The binder covered a surface of the DUF6950 domain-containing protein from an unclassified Devosia that was formed by a helix near the N-terminus, a neighbouring group of strands and their adjoining loops. The starting design, a 72-residue minibinder, met this surface mainly with its second and third helices. All structures and binding effects described here were computed, and none was measured in the laboratory.

Target sequence: MQRKLIEFLHASAGRRFVLGQNDCCLLMADWWKAVHGVDPVPEWRGAYRTEAEKHALIEREGGLPAFINRLADAVGAKPTDSPAMGDIGIIDHNGVPYGAICTGTAGPAKCWAVRSETGIAFVTAPTVIAAWSIHE

Starting binder sequence: MSIQEELEKLKKQVEEGVVSKEIIELLESLQKKLIEEVVEADDADREKYEKLYNELQDEIQSAIAIVKEKLN

Predicted starting complex, target first:
């Protein structure tokens, strides 16, 4: 898990933010695919190019919680209250929800990787909205 | 040499017009080292490595972009 996460984050850090191809929601899907070999959302890649198109797509799915829950259900991801290294989730950072990957702990706090405009950024101790185990 | 010192050395080479695929590989190696430090850190150290990565990541990617542009 640790080595695979390092290699994934390194590869991801070299890619720019692109809505519908390489964004915060797709970061979680890319990681699931890297671990399990199955793309959980092949139909979403390239399906939107603007924030307005992304927002419309999410609203058609019933909002962000319903959208992410459907992705998790489709791949059999199990919810967790105690995310560990490699687990995926949605965090709240300054009032904005992000798809994220748990990178470990700092004492009682959880540490998370998110997609930024120029690559990957790390966030310590965000509010966790929901999380799922990367293991089946 | 620290990751910060090595980055400054590479940035100076790029500013002087020294560009190559090898410089990109060295910059990507620094980024990978920073990521390794975060993921492999003990709990007590992880936050400081996260801060260091967040401080340097944009500088590394900017330098890579400059080298890629000049190699085209």
């Amino acid at each position: 898990m640790q080595r695979k996460l390092i290699e994934f984050l390194h590869a991801s850090a070299g890619r720019r933010f692109v809505l519908g191809q390489n964004d915060c929601c797709l970061l979680m899907a890319d990681w699931w695919k890297a671990v399990h070999g199955v793309d959980p959302v092949p139909e979403w890649r390239g399906a939107y190019r603007t924030e307005a198109e992304k927002h419309a797509l999410i609203e058609r799915e019933g909002g962000l919680p319903a959208f992410i829950n459907r992705l998790a259900d489709a791949v059999g991801a199990k919810p967790t209250d105690s995310p560990a290294m490699g687990d995926i989730g949605i965090i709240d950072h300054n009032g904005v929800p992000y798809g994220a990957i748990c990178t470990g702990t700092a004492g009682p706090a959880k540490c998370w990787a998110v997609r930024s405009e120029t690559g990957i950024a790390f966030v310590t101790a965000p509010t966790v909205i929901a999380a799922w185990s990367i293991h089946e | 040499m620290s990751i910060q010192e090595e980055l400054e050395k590479l940035k100076k080479q790029v500013e002087e017009g020294v560009v190559s695929k090898e410089i990109i590989e060295l910059l990507e190696s620094l980024q990978k080292k920073l990521i390794e430090e975060v993921v492999e850190a003990d709990d007590a150290d992880r936050e400081k490595y996260e801060k260091l990565y967040n401080e340097l990541q944009d500088e590394i990617q900017s330098a890579i972009a400059i080298v890629k542009e000049k190699l085209n």

Every change was made in the binder and judged against the current lead, initially the starting design.

## Design 1: E36→K

When E36→K was introduced, the predicted complex was about as tight as before. On helix 2, the glutamate had formed a salt bridge with target R3 and rested against target I6. Lysine kept only the I6 contact, suggesting that the bridge contributed little. The starting design remained the lead.

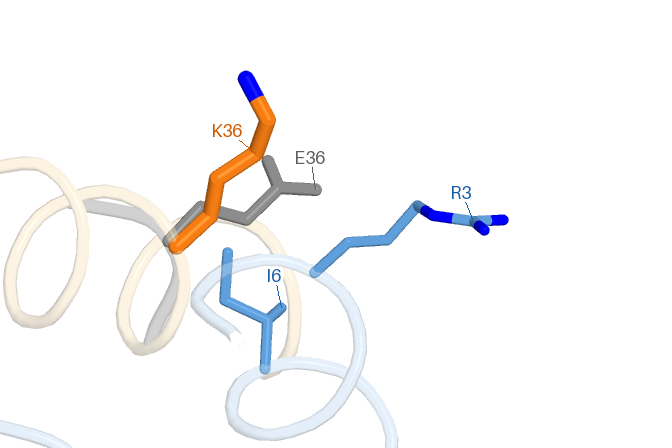
E36→K beside target R3 and I6, with the old side chain gray, the new one orange and target residues blue. Here and below, any dashes link polar atoms that lie close in one sampled model; the text follows the consensus of the predictions, so the two can differ.

## Design 2: A65→E

For A65→E, predicted binding was higher. The alanine, on helix 3, had made no lasting contact, whereas the longer, negatively charged glutamate formed a salt bridge with R16 in a target loop. That pairing plausibly helped, although binder E28 and Q31 also gained contacts with target H10. This design became the current lead.

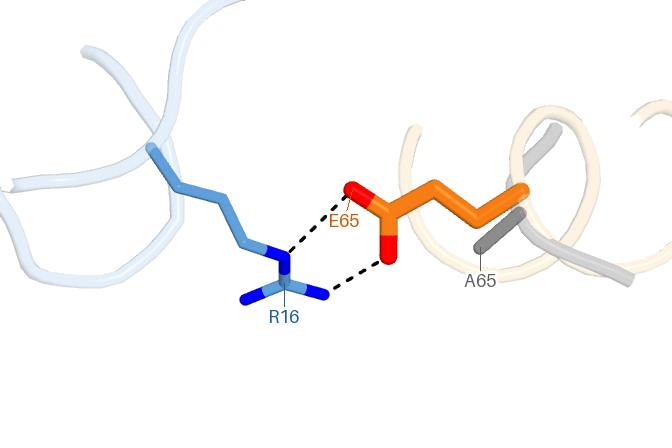
A65→E shown with target R16.

## Design 3: E28→K

The charge reversal E28→K in helix 2 left predicted binding essentially as it was. Both residues made a backbone hydrogen bond to target H10, an interaction that need not depend on side-chain charge. Binder E65 lost its bridge to target R16 without evident cost, which cast some doubt on its importance. The change was not kept.

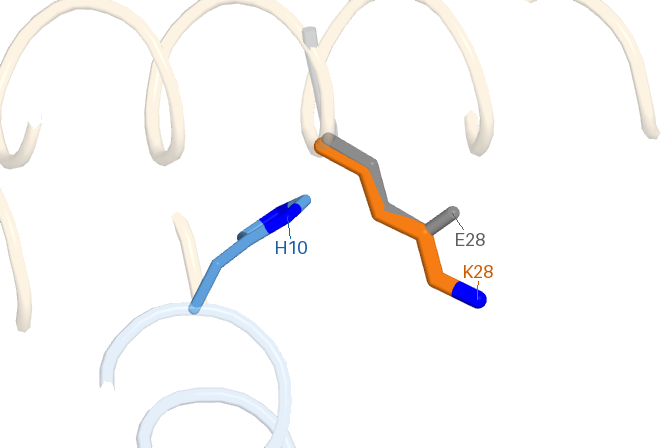
E28→K shown with target H10.

## Design 4: Q31→T, E50→L and N54→W

When Q31→T, E50→L and N54→W were introduced together, the modelled complex was much weaker. The shorter threonine lost glutamine's hydrogen bond to target H10 and only grazed target A13. On helix 3, leucine still lay against target C111 and F122 but could not reproduce glutamate's hydrogen bond to T124, while tryptophan preserved the bond to the F122 backbone. No single change could be blamed, and all were discarded.

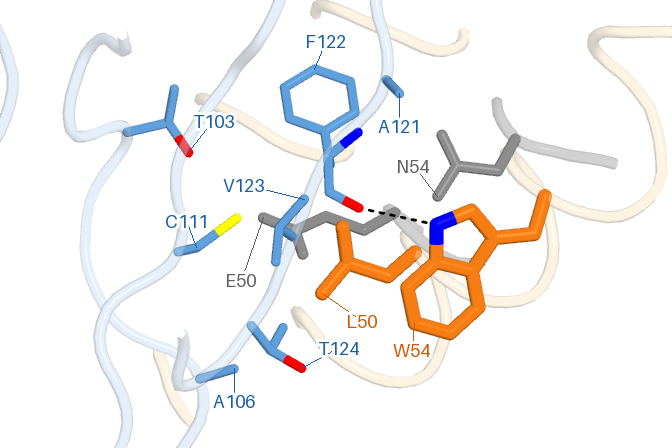
E50→L and N54→W among target residues including C111, F122 and T124.

## Design 5: N54→T

For N54→T alone, predicted binding was lower. Asparagine had hydrogen-bonded to the backbone of target F122, but threonine made no persistent contact, probably because its hydroxyl could not reach the strand. Several other contacts also disappeared, including that between binder Q57 and target A13. N54 was retained.

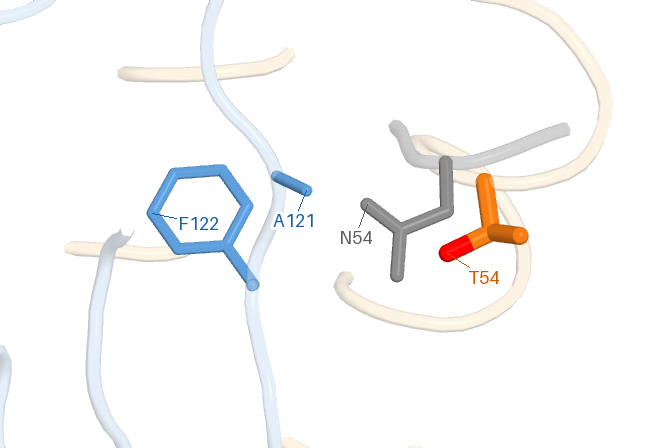
N54→T shown with target A121 and F122.

## Design 6: V39→M and Y53→I

The paired substitutions V39→M and Y53→I greatly weakened predicted binding. On helix 2, methionine kept valine's contacts with target I6 and M85 and reached L5, but lost Q2. On helix 3, tyrosine had covered target I120 and F122 while hydrogen-bonding to the I120 backbone; isoleucine merely brushed F122. Losing the ring and its hydroxyl was a plausible cause, though not an isolated one. The lead was unchanged.

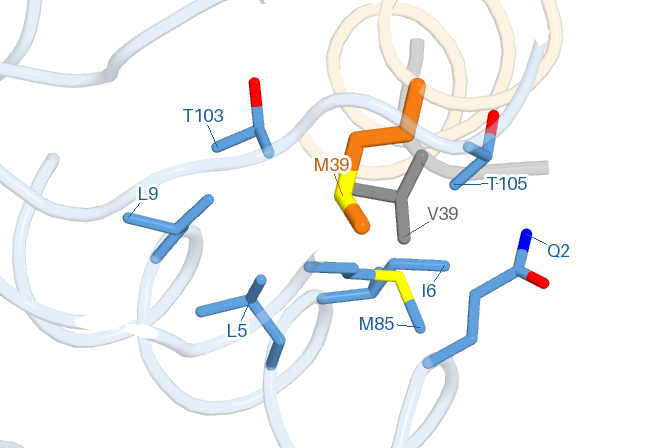
V39→M among target residues including Q2, L5, I6 and M85.

## Design 7: Y53→Q, Q61→F and E65→A

When Y53→Q, Q61→F and E65→A were combined, the predicted complex was far weaker. Glutamine at 53 preserved the hydrogen bond to target I120 and contact with F122, but no longer lay against I120. Phenylalanine at 61, previously a marginal position, settled on target T118, while alanine gave up the bridge to target R16. The tyrosine ring may have mattered, but the reversal of design 2 confounded that reading. None was kept.

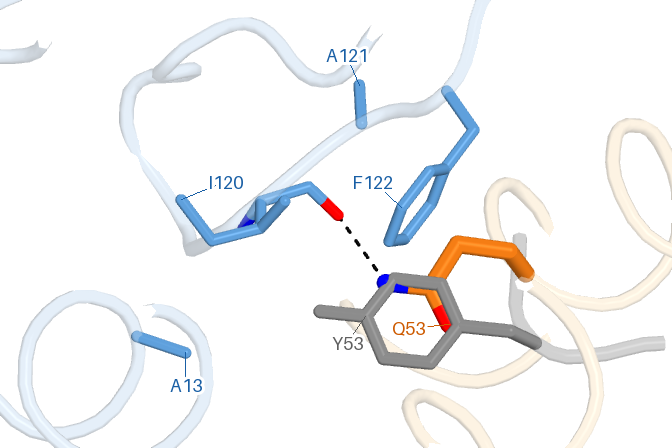
Y53→Q shown with target A13, I120, A121 and F122.

## Design 8: Q31→R

For Q31→R, computed binding was higher. Arginine maintained contact with target H10 and A13, but exchanged glutamine's hydrogen bond to H10 for one to the A13 backbone. Its long side chain and hydrogen-donating tip probably suited a carbonyl exposed near the end of the target helix. This design became the current lead.

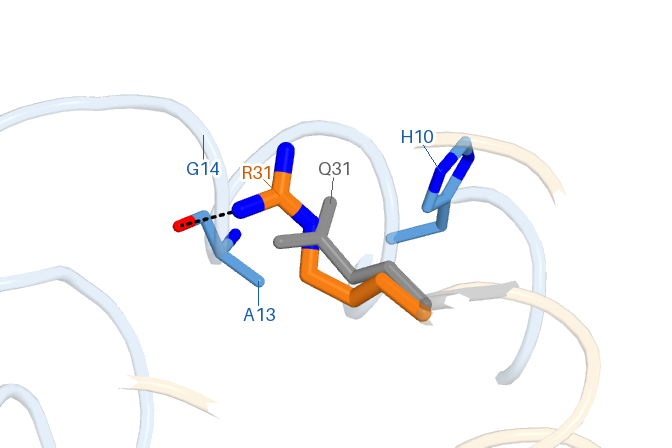
Q31→R shown with target H10, A13 and G14.

## Design 9: V39→A, E40→F and D43→N

The triple substitution V39→A, E40→F and D43→N sharply weakened predicted binding. Valine had fitted among target Q2, L5, I6 and M85; alanine lost these contacts and met T103 and F122 instead. Phenylalanine kept position 40 against target Q2 and I6 and added M85. In the binder's loop, asparagine abandoned aspartate's hydrogen bond to target T105 and touched A109. The pattern suggested a shifted interface without identifying the cause, and the changes were dropped.

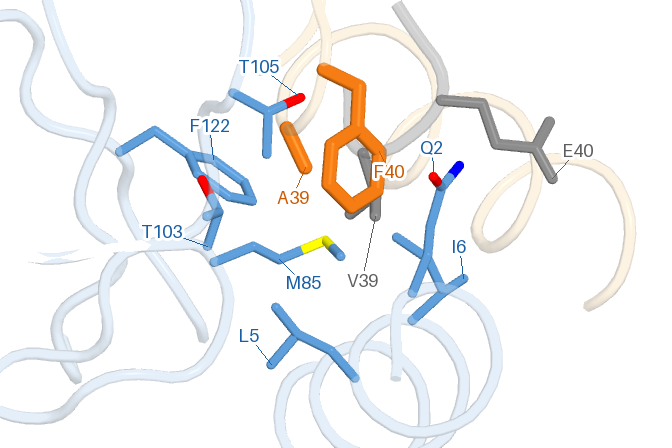
V39→A and E40→F among target residues including Q2, L5, I6, M85 and F122.

## Design 10: E40→L and E50→M

When E40→L and E50→M were introduced, the modelled complex was tighter. Leucine touched target Q2 and I6, as glutamate had. Methionine gave up the hydrogen bond to target T124 but stretched across C111, F122, V123 and T124. Removing charges from these partly nonpolar patches probably helped, although the two contributions could not be separated. Both changes entered the current lead.

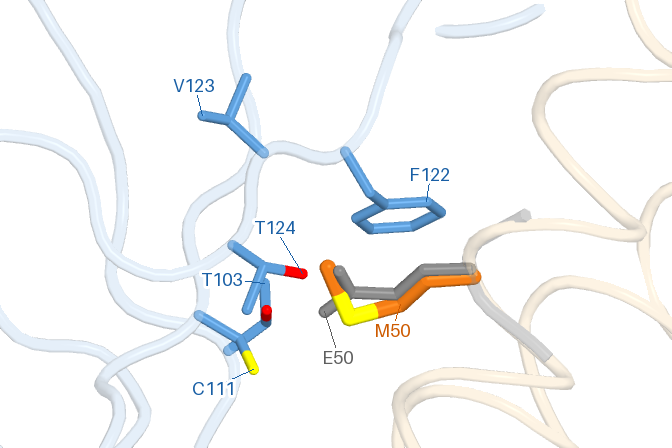
E50→M among target residues including C111, F122, V123 and T124.

## Design 11: Q57→N

For Q57→N, predicted binding was lower. From helix 3, glutamine had linked the backbones of target A13 and T118 through hydrogen bonds. Asparagine, with the same amide but one methylene fewer, only skimmed target T118 and I120, so reach appeared to matter. Q57 was retained.

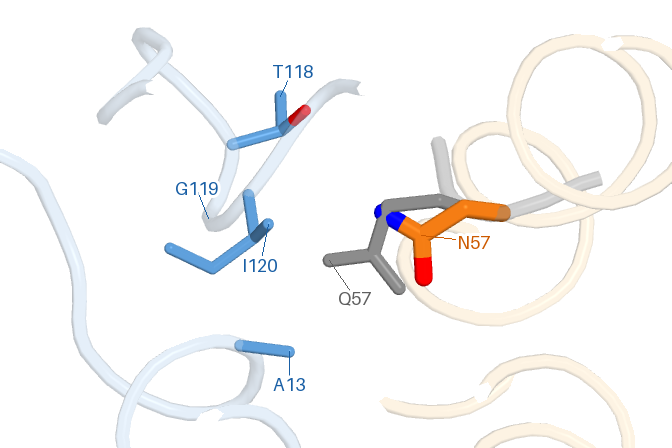
Q57→N shown with target A13, T118, G119 and I120.

## Design 12: R46→E and M50→F

The helix 3 substitutions R46→E and M50→F weakened predicted binding considerably. Arginine had hydrogen-bonded to the backbones of target T103 and T105; glutamate, unable to donate to carbonyls, kept only contact with C111. The stiffer phenylalanine touched target F122 and T124 but lost C111 and V123. Either could have been responsible, and neither was kept.

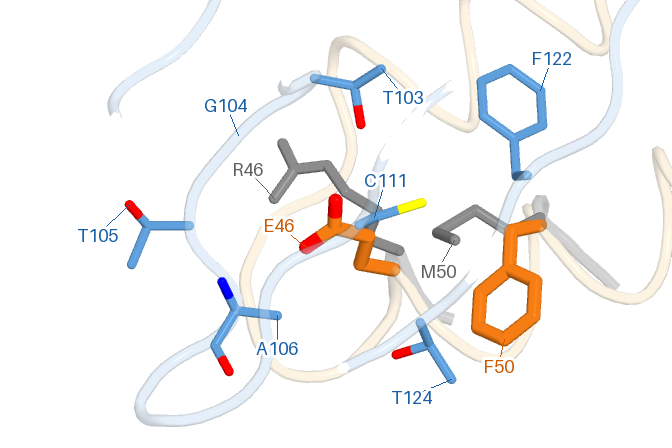
R46→E and M50→F among target residues including T103, T105, C111 and F122.

## Design 13: R46→K

When R46→K was introduced, the predicted complex was scarcely different. Lysine lay against target T105 and C111 without arginine's backbone hydrogen bonds. Those bonds therefore seemed dispensable, at least while a long, positively charged side chain remained. The lead was unchanged.

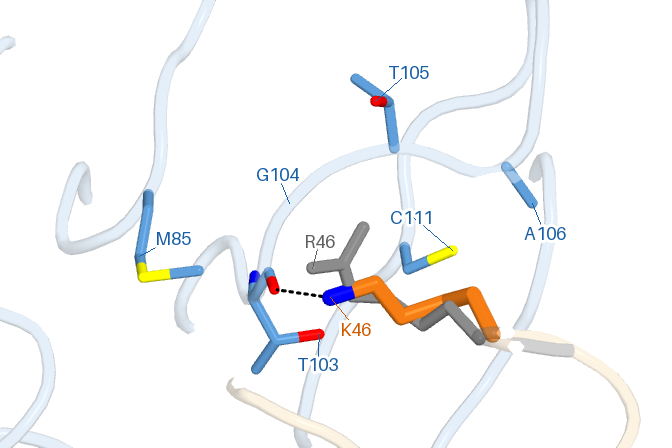
R46→K among target residues including T103, T105 and C111.

## Design 14: R31→I

For R31→I, computed binding was lower. Isoleucine touched target H10 but lost arginine's contact and hydrogen bond with A13, and binder Q57 also lost its bonds to the target backbone. A short, branched hydrocarbon apparently could not replace a long hydrogen-bond donor. R31 was retained.

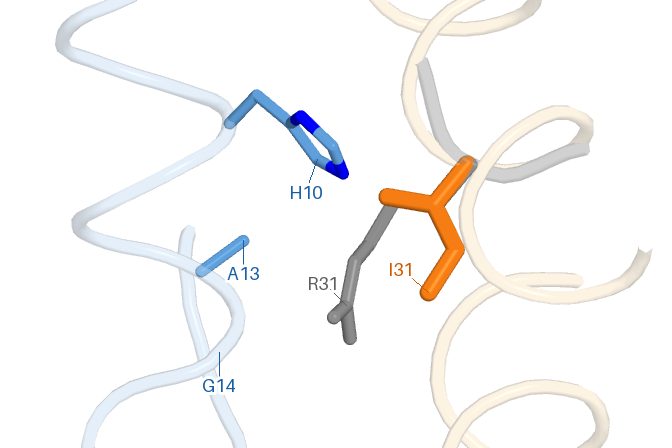
R31→I shown with target H10, A13 and G14.

## Design 15: L7→V and S62→D

The binder substitutions L7→V and S62→D left predicted binding roughly as it was. Position 7, on helix 1, made no stable target contact with either residue. On helix 3, aspartate formed a salt bridge with target R16 where serine had lacked a partner, but perhaps added little because binder E65 already served that arginine. Neither change was kept.

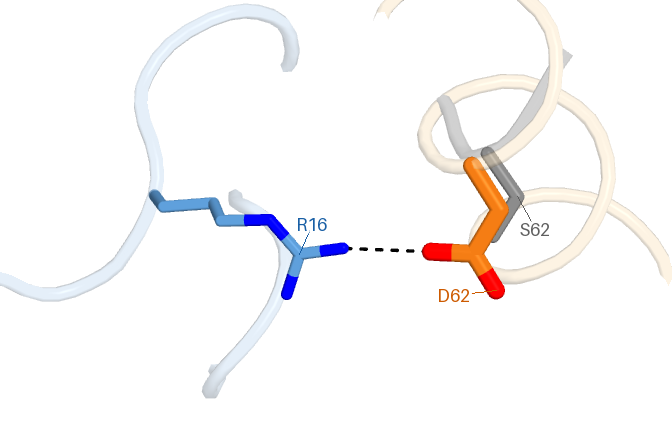
S62→D shown with target R16.

## Design 16: R31→F and E47→N

When R31→F and E47→N were introduced, the modelled complex was much weaker. Phenylalanine lay against target H10 and A13 but could not hydrogen-bond to the A13 backbone. On helix 3, asparagine turned glutamate's contact with target T124 into a hydrogen bond, while binder V39 lost target L5 and M85. The outcome fitted a preference for a donor at 31, without isolating it. Both changes were discarded.

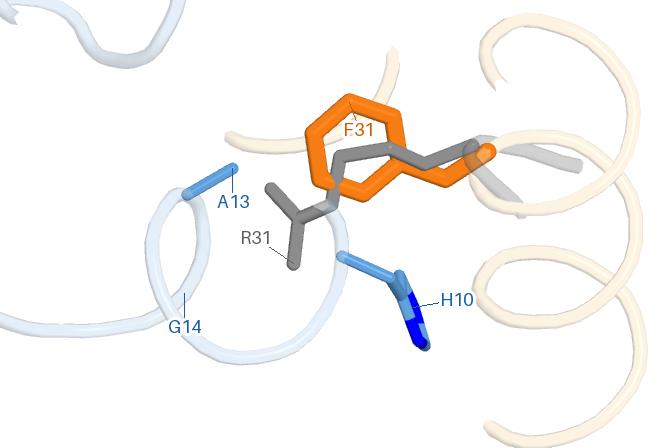
R31→F shown with target H10, A13 and G14.

## Design 17: K32→Y, D43→G and R46→K

For K32→Y, D43→G and R46→K together, predicted binding was higher. On helix 2, tyrosine replaced lysine's salt bridge to target E7 with hydrogen bonds to R3 and E7, and lay across I6, E7 and H10. Glycine lost the hydrogen bond to target T105 and made only slight contact, while K46 spread over target G104, T105, A106 and C111 and bonded to the T103 backbone. Since R46→K alone had been neutral, the gain probably involved the tyrosine's broader contact, the glycine's flexibility or the combination. All three changes were kept.

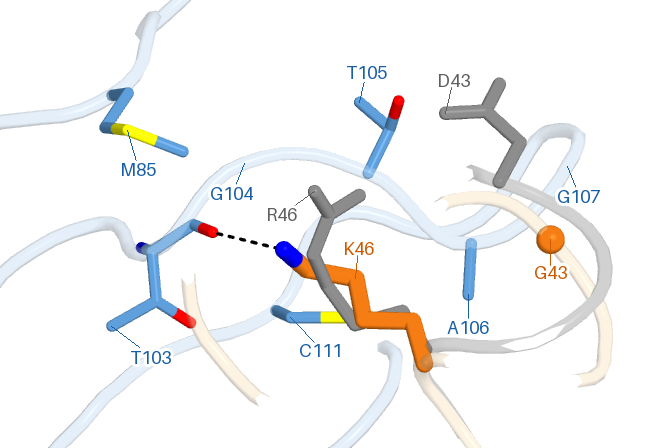
R46→K and D43→G among target residues including T103, G104, T105, A106 and C111.

## The resulting interface

Design 17 was the best overall, with a confidently modelled interface and predicted binding far above that of the starting design. It carried Q31→R, K32→Y, E40→L, D43→G, R46→K, E50→M and A65→E.

Final binder sequence: MSIQEELEKLKKQVEEGVVSKEIIELLESLRYKLIEEVVLADGADKEKYMKLYNELQDEIQSAIEIVKEKLN

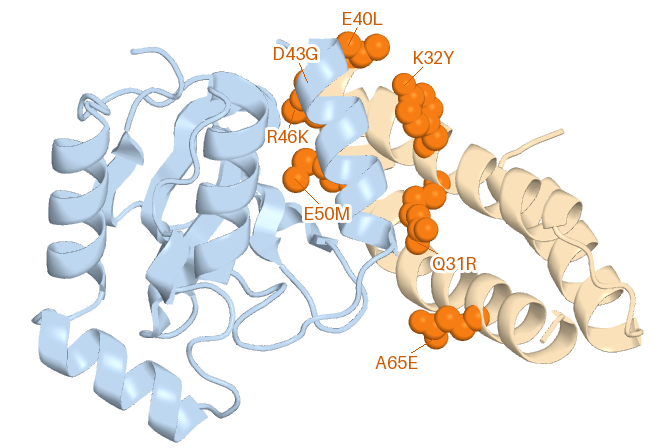
The final complex, with the target pale blue, the binder pale orange and side chains that differ from the start as orange spheres.

Along the target helix, the predictions favored a long hydrogen-bond donor at binder position 31, with nonpolar I35 and V39 against target I6 and its neighbours. Over the target strands, they favored arginine or lysine at 46 and a hydroxyl-bearing aromatic at 53, where binder V38, M50 and Y53 gathered around target F122. Tyrosine at 32, leucine at 40, glycine at 43 and flexible methionine at 50 were favored only as parts of combinations.

The clearest single-change evidence supported binder R31, N54 and Q57, whose polar groups reached the target backbone, and an acid at 65 facing target R16. A further acid at 62 and charge reversals at 28 or 36 brought no predicted gain. The predictions argued against shortening 54 or 57 or placing a purely hydrocarbon side chain at 31 and, less conclusively, against replacing V39 or Y53 or making 46 acidic.